The target is the addiction module antidote protein of the HigA family from an Acidobacteriota bacterium.

Target sequence: MARLKPIHPGEILREEFMVPLHLNANKLALALHVPAPSIYEIVKEERGISAEMALRLGYVFGTTPDFWLNLQSEFDLRVVRNQKEAKVKNQVRPLEVHG

Starting nanobody, numbered sequentially along the chain: QVQLVESGGGLVQAGGSLRLSCAVSGRTSNTIGMGWFRQAPGKEREFVATIFSKTGYTLYADSVKGRFTISRDTAKNMVFLQMNSLKIEDTALYYCAVMRFQGAPGGSIARVETYWGQGTQVTVSS

A model of the two together, with the target as the first chain:
Amino acid sequence: MARLKPIHPGEILREEFMVPLHLNANKLALALHVPAPSIYEIVKEERGISAEMALRLGYVFGTTPDFWLNLQSEFDLRVVRNQKEAKVKNQVRPLEVHG
Amino acid sequence: QVQLVESGGGLVQAGGSLRLSCAVSGRTSNTIGMGWFRQAPGKEREFVATIFSKTGYTLYADSVKGRFTISRDTAKNMVFLQMNSLKIEDTALYYCAVMRFQGAPGGSIARVETYWGQGTQVTVSS
């Protein structure tokens, strides 16, 4: 099965939102009322989107918070699959329940 | 300013397939992405799938992963949802959606607006 490229939520924030709106990290951080390093780290794909950040982004951009959380969970799962899925499949079996 | 017309809904047996289409017309500049939502009777509208304009990244609800595929024809300004292995719980009114930026004045953050079609009914029978 071909490996899927993990797409960090920071890539979506940067490329689909900030670039088209001509927003830099400083301007976005001011609007979100967060420290600019928090936004830099997300945009550089070094930090994920927390539930609080998802809420703030939802209010600023008019999306739902779940939009951002779904991007984060997809990224996390894809990273784990790429790194460990074969090992996990070898270690873990479906639970047998007899009725 | 944006018009969305869904088509391709209908009655299908469980395990079957349908392909939904959405034609998007009017002002389509500044589009962030296109997607599909659905609403079953008595339930809230729920996310199904989206495709982002710049990256082409696709995102799916857990309930449809592996069964549904979103795609886009950029030249015709259309978005599609291929629905395979349909289940009774997939029965819903399916809405096409487009997310656009409101025009952005200097120094201000522009807001995203979502535009909706009227929906196309998908009914899955046993």

All structures and effects on binding are computed predictions, and none has been confirmed by experiment.

## Variant 1

Within the binder's CDR2, p.Thr55Ser/p.Tyr57Ser is predicted to strongly disfavor binding. In the starting design, Thr55 hydrogen-bonds to target Glu16, and Tyr57 lies against target Ile7, Ile12 and Leu71. The variant cannot be placed reliably on the target, so neither loss can be assessed separately. The starting design remains the current lead.

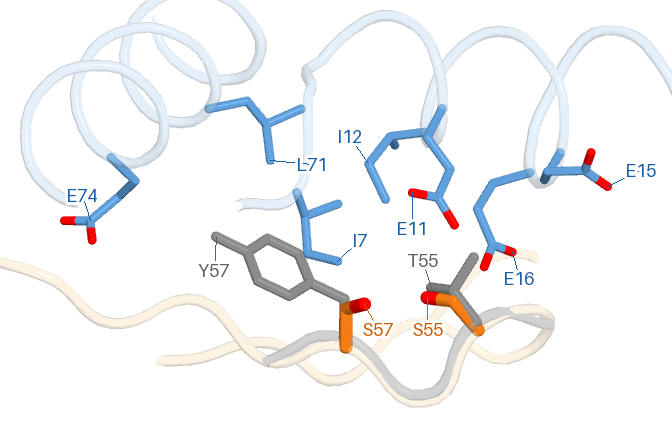
Binder p.Thr55Ser/p.Tyr57Ser is overlaid on the earlier pose near Ile12 and Glu16, with old side chains gray, new ones orange and target residues blue. Each close-up shows one of several predicted models, with close polar atoms joined by dashes; the text counts only contacts that most of the models share.

## Variant 2

What p.Lys54Arg/p.Ala110Pro produces is tighter predicted binding. In CDR2, Arg54 keeps the lysine's hold on target Glu16, adds a hydrogen bond to the Glu15 backbone and reaches Val19 and Pro20. In CDR3, Pro110 rests against target Leu21, which alanine only grazes. Either gain could contribute, and both mutations enter the current lead.

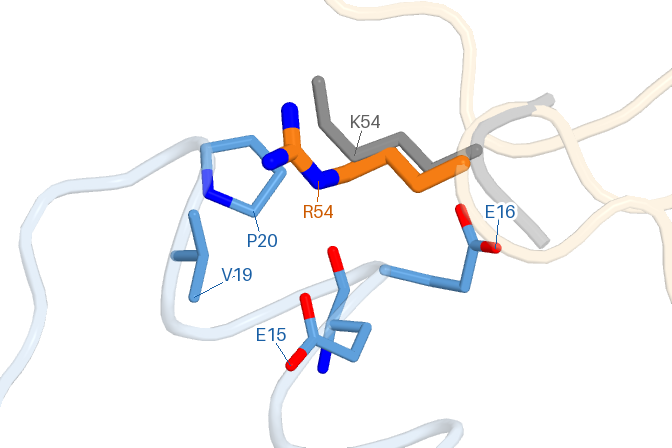
Binder p.Lys54Arg is shown with target Glu15, Glu16, Val19 and Pro20.

## Variant 3

For p.Ser29Phe/p.Tyr57Ser, the model expects binding to hold roughly steady. Neither residue at CDR1 position 29 engages the target consistently. Ser57 keeps target Ile7 but loses the tyrosine's contacts with Ile12 and Arg78. The ring thus seems dispensable, which casts suspicion on p.Thr55Ser in variant 1. The current lead is unchanged.

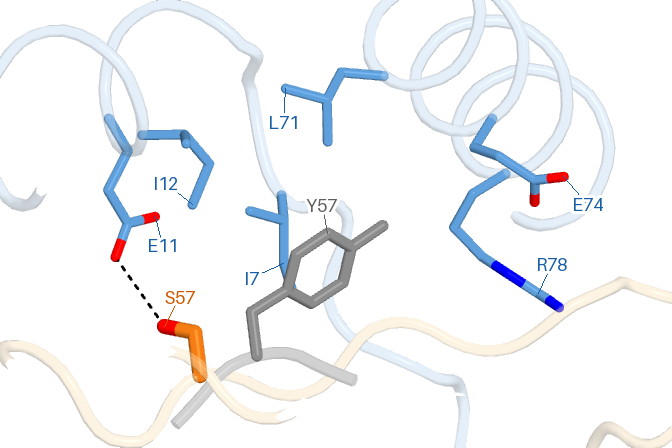
Binder p.Tyr57Ser is shown with target Ile7, Ile12 and Arg78.

## Variant 4

With p.Ile32Val/p.Ser53Thr in place, the binder is predicted to outbind the current lead. Val32 in CDR1 meets target Phe17 as isoleucine does, and Thr53 in CDR2, like serine, only brushes target Glu16. The contacts do not explain the gain. Both mutations are carried forward.

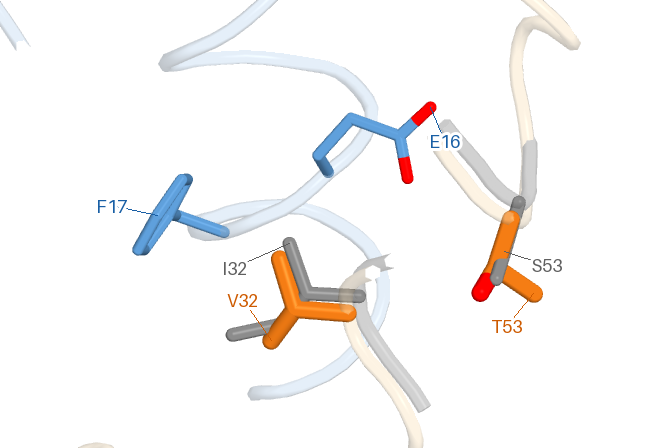
Binder p.Ile32Val/p.Ser53Thr is shown with target Glu16 and Phe17.

## Variant 5

In silico, p.Val32Asn/p.Tyr57His should lower affinity sharply. Asn32 trades nonpolar contact with target Phe17 for a hydrogen bond to the Glu16 backbone, while His57 retains target Ile7 and Ile12. The binder shifts, gaining some contacts, but its Phe52 loses target Leu71 and its Ile109 loses Leu23 and Val60. A polar amide may suit the Phe17 surface poorly. The variant is dropped.

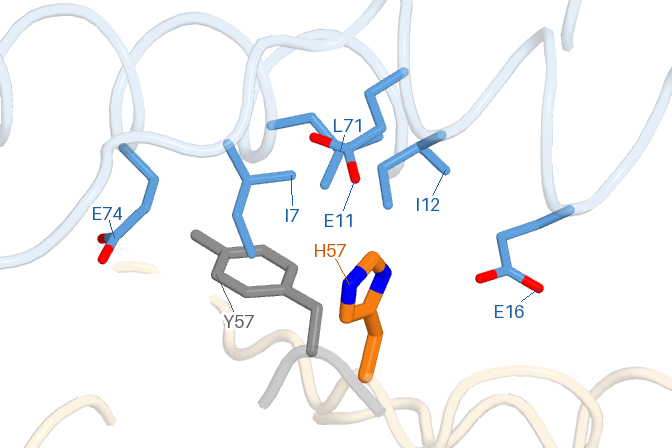
Binder p.Tyr57His is shown with target Ile7 and Ile12.

## Variant 6

Applied to this binder, p.Thr55Pro/p.Tyr57Phe is predicted to be highly detrimental to binding. No dependable complex emerges, and the current lead stands. Proline lacks both the hydroxyl and the backbone NH available to Thr55 for bonding with target Glu16. That seems a likelier cause than removing the hydroxyl from Tyr57, which adjoins nonpolar target Ile7 and Ile12.

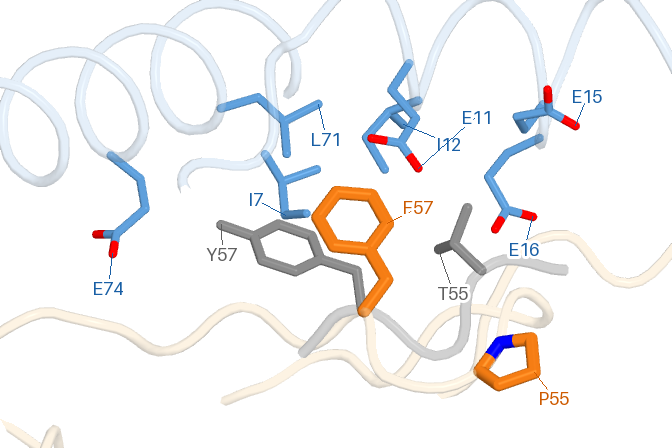
Binder p.Thr55Pro/p.Tyr57Phe is overlaid on the earlier pose near target Ile7, Ile12 and Glu16.

## Variant 7

The pair p.Tyr57Ser/p.Val112Leu has an essentially neutral predicted influence on binding. Ser57 again gives up target Ile12. In CDR3, Leu112 preserves the main-chain hydrogen bond to target Phe61 and the contact with Thr63, and extends to Phe17. The added reach brings no net benefit in this pairing, and neither mutation is kept.

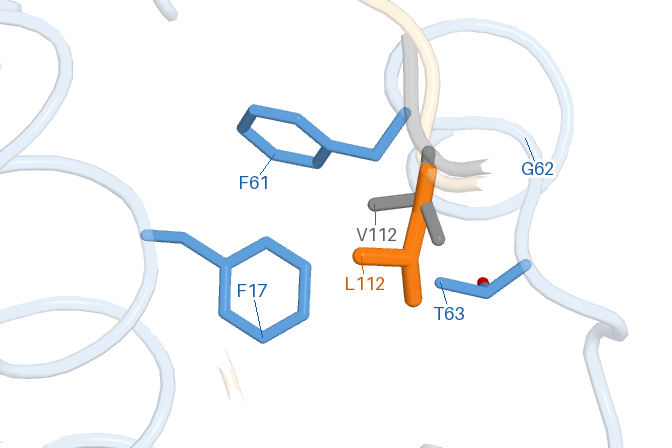
Binder p.Val112Leu is shown with target Phe17, Phe61 and Thr63.

## Variant 8

What p.Phe101His/p.Ile109Met yields in CDR3 is weaker predicted binding. His101 keeps target Phe17 and Leu21, adds Pro20 and hydrogen-bonds to the Glu16 backbone, but puts a polar ring on a nonpolar surface. Met109 retains target Val60 and gains Ala31 while losing Leu23 and Phe61. Either mutation may weaken hydrophobic packing, and the current lead stays.

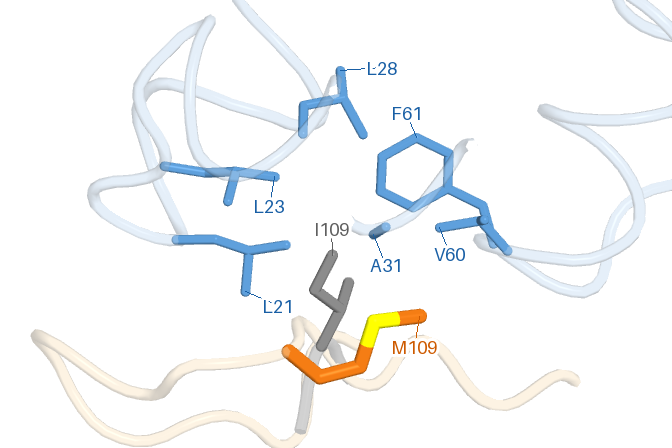
Binder p.Ile109Met is shown with target Leu23, Ala31, Val60 and Phe61.

## Variant 9

For p.Val32Ala/p.Arg54Asn, the model expects binding to fall steeply. Ala32 still touches target Phe17, though with less surface to offer. Asn54 hydrogen-bonds to target Glu15 and Glu16 but loses Pro20 and removes a positive charge beside those acidic residues. Shortening either side chain could be responsible, and the variant is discarded.

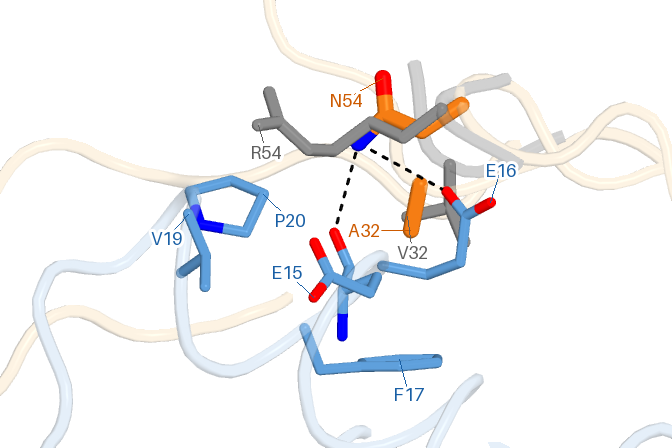
Binder p.Val32Ala/p.Arg54Asn is shown with target Glu15, Glu16, Phe17 and Pro20.

## Variant 10

With p.Tyr57Thr/p.Ile109Phe in place, the binder appears to roughly match the current lead in predicted affinity. Thr57 preserves contact with target Ile7 and Ile12. Phe109 covers target Leu23, Val60 and Phe61, as isoleucine does, and adds Ala31. This nonpolar patch seems to accept an aromatic ring, but the variant is not adopted.

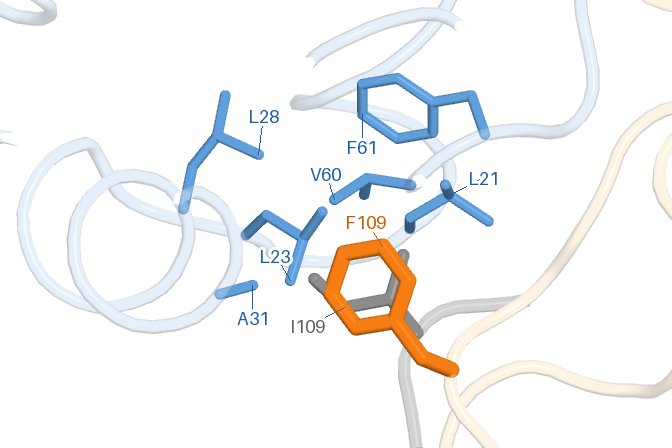
Binder p.Ile109Phe is shown with target Leu23, Ala31, Val60 and Phe61.

## Variant 11

In silico, p.Phe101Tyr/p.Val112Met should greatly reduce affinity. Tyrosine brings a hydroxyl to the ring that sits against target Phe17 and Leu21, and methionine lengthens the side chain beside target Thr63. Either might disturb CDR3, but the binding geometry is too uncertain to tell. The current lead is retained.

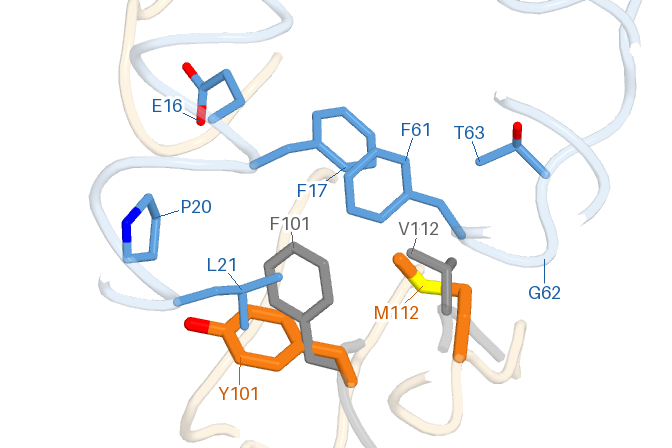
Binder p.Phe101Tyr/p.Val112Met is overlaid on the earlier pose near target Phe17, Leu21 and Thr63.

## Variant 12

Applied to the current lead, p.Phe101Pro/p.Pro110Met is predicted to be very harmful to binding. Both original residues contact target Leu21, and Phe101 also meets Phe17. Removing the aromatic ring and relocating a proline could reshape CDR3, although no trustworthy arrangement is available to check this. Neither mutation advances.

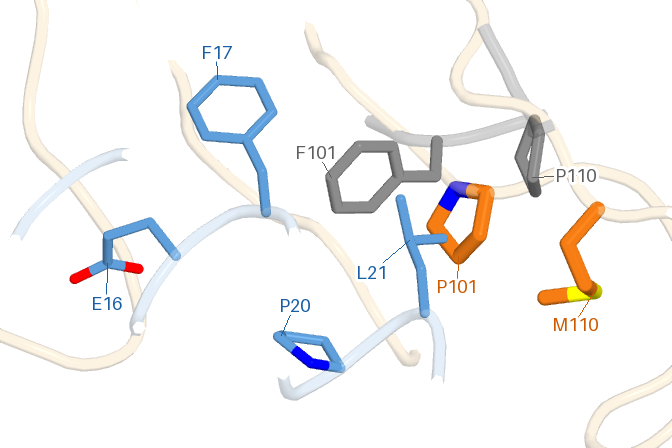
Binder p.Phe101Pro/p.Pro110Met is shown with target Phe17 and Leu21.

## Variant 13

In the model, p.Tyr57Leu/p.Val112Trp strongly disfavors binding. Leu57 adds target Glu11 to Ile7 and Ile12, while Trp112 keeps its bond to target Phe61 and gains Phe17 and Phe67. These broader contacts do not account for the decline. Since position 57 tolerates several replacements, tryptophan's bulk is a plausible cause. The variant is set aside.

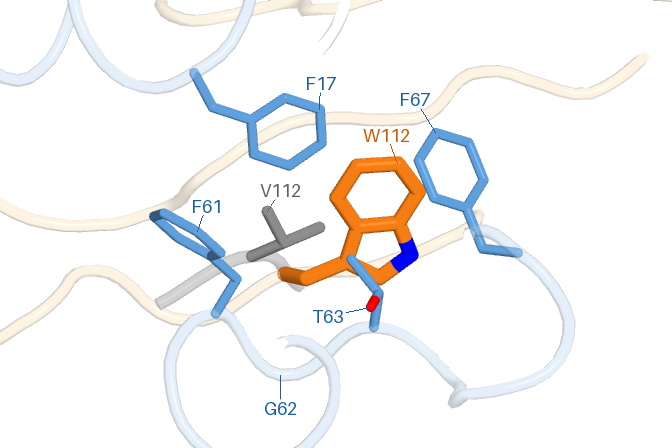
Binder p.Val112Trp is shown with target Phe17, Phe61, Thr63 and Phe67.

## Variant 14

What p.Tyr57Ile/p.Gly103Pro produces is stronger predicted binding. Ile57 holds target Ile7 and Ile12 and adds Glu11, although binder Phe52 and Leu59 lose target Leu71 and Glu74, respectively. Position 103 has no lasting target contact before or after, but proline may stiffen CDR3. The two effects cannot be separated, and both mutations join the current lead.

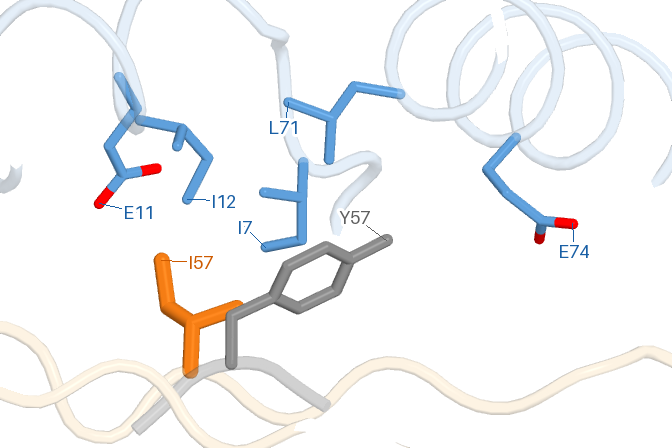
Binder p.Tyr57Ile is shown with target Ile7, Glu11 and Ile12.

## Variant 15

For p.Met99Lys/p.Gly107Ala, the model expects binding to stay about level. Lys99 gives up methionine's contact with target Phe67, and Ala107 loses glycine's marginal touch on target Lys27. Both CDR3 contacts seem peripheral, and the current lead is unchanged.

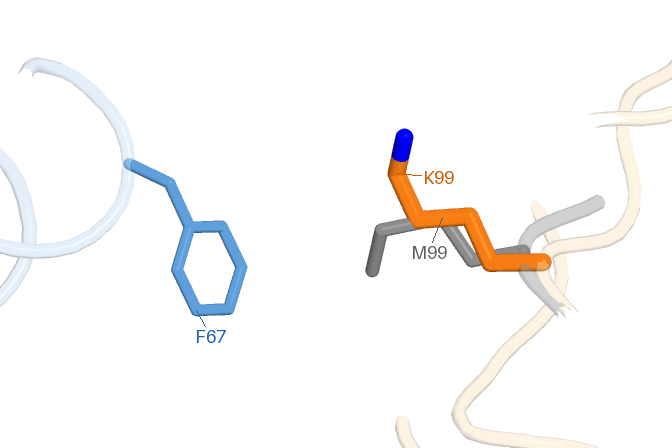
Binder p.Met99Lys is shown with target Phe67.

## Variant 16

With p.Phe101Leu/p.Pro110Arg in place, the binder is predicted to fall far short of the current lead. Leu101 keeps target Pro20 and Leu21 but loses Phe17. Arg110 still meets Leu21, replacing a rigid ring with a flexible, charged chain. Binder Met99 and Arg111 also lose target Phe67 and Phe61, respectively, suggesting a loosened CDR3. The variant is not kept.

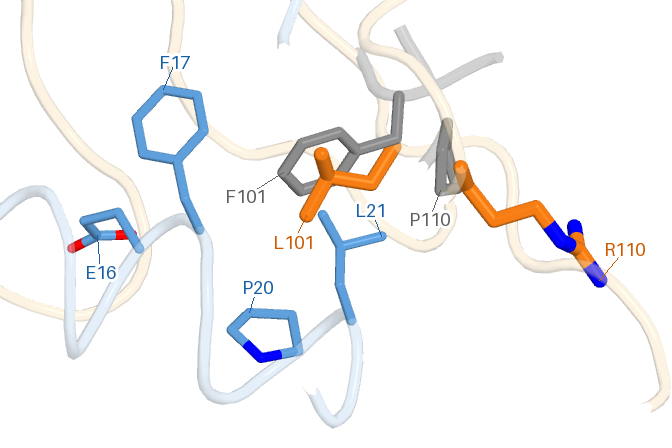
Binder p.Phe101Leu/p.Pro110Arg is shown with target Phe17, Pro20 and Leu21.

## Final design and target preferences

The best design is variant 14, which carries p.Ile32Val/p.Ser53Thr/p.Lys54Arg/p.Tyr57Ile/p.Gly103Pro/p.Ala110Pro. Its interface is modelled with confidence, and it is predicted to bind far better than the starting design.

Final sequence: QVQLVESGGGLVQAGGSLRLSCAVSGRTSNTVGMGWFRQAPGKEREFVATIFTRTGITLYADSVKGRFTISRDTAKNMVFLQMNSLKIEDTALYYCAVMRFQPAPGGSIPRVETYWGQGTQVTVSS

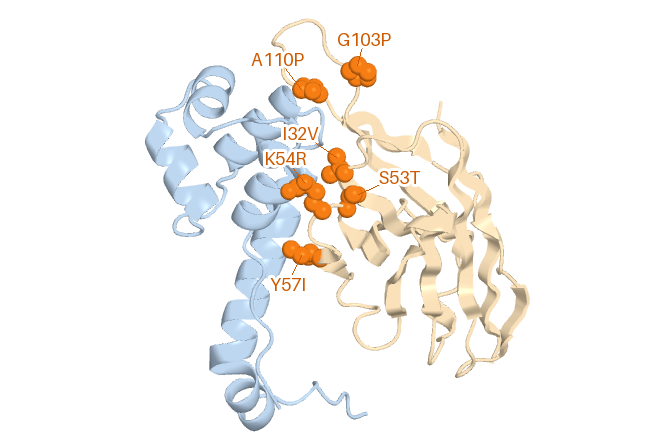
The final complex shows the target in pale blue and the binder in pale orange, with side chains that differ from the start as orange spheres.

The predictions favor polar anchoring at target Glu15 and Glu16, supplied by a long, basic Arg54 and a hydrogen-bonding Thr55 on the binder. Nonpolar binder residues cover the neighboring surface: Val32, Phe101 and Pro110 meet target Phe17, Pro20 and Leu21, while Phe52 and Ile57 share Ile12. Position 57 needs no aromatic ring.

The target's Leu23, Val60 and Phe61 patch accepts isoleucine or phenylalanine at binder position 109. Binder Arg111 and Val112 bond to the backbone of target Tyr59 and Phe61, with valine or leucine suiting position 112. Framework Lys65 retains its salt bridge to target Glu74, untested by mutation.

The predictions argue against replacing binder Thr55 or Phe101, shortening Arg54, placing alanine or asparagine at 32, or putting methionine or tryptophan at 112. Because every mutation is tested in a pair, these preferences for individual positions remain inferences.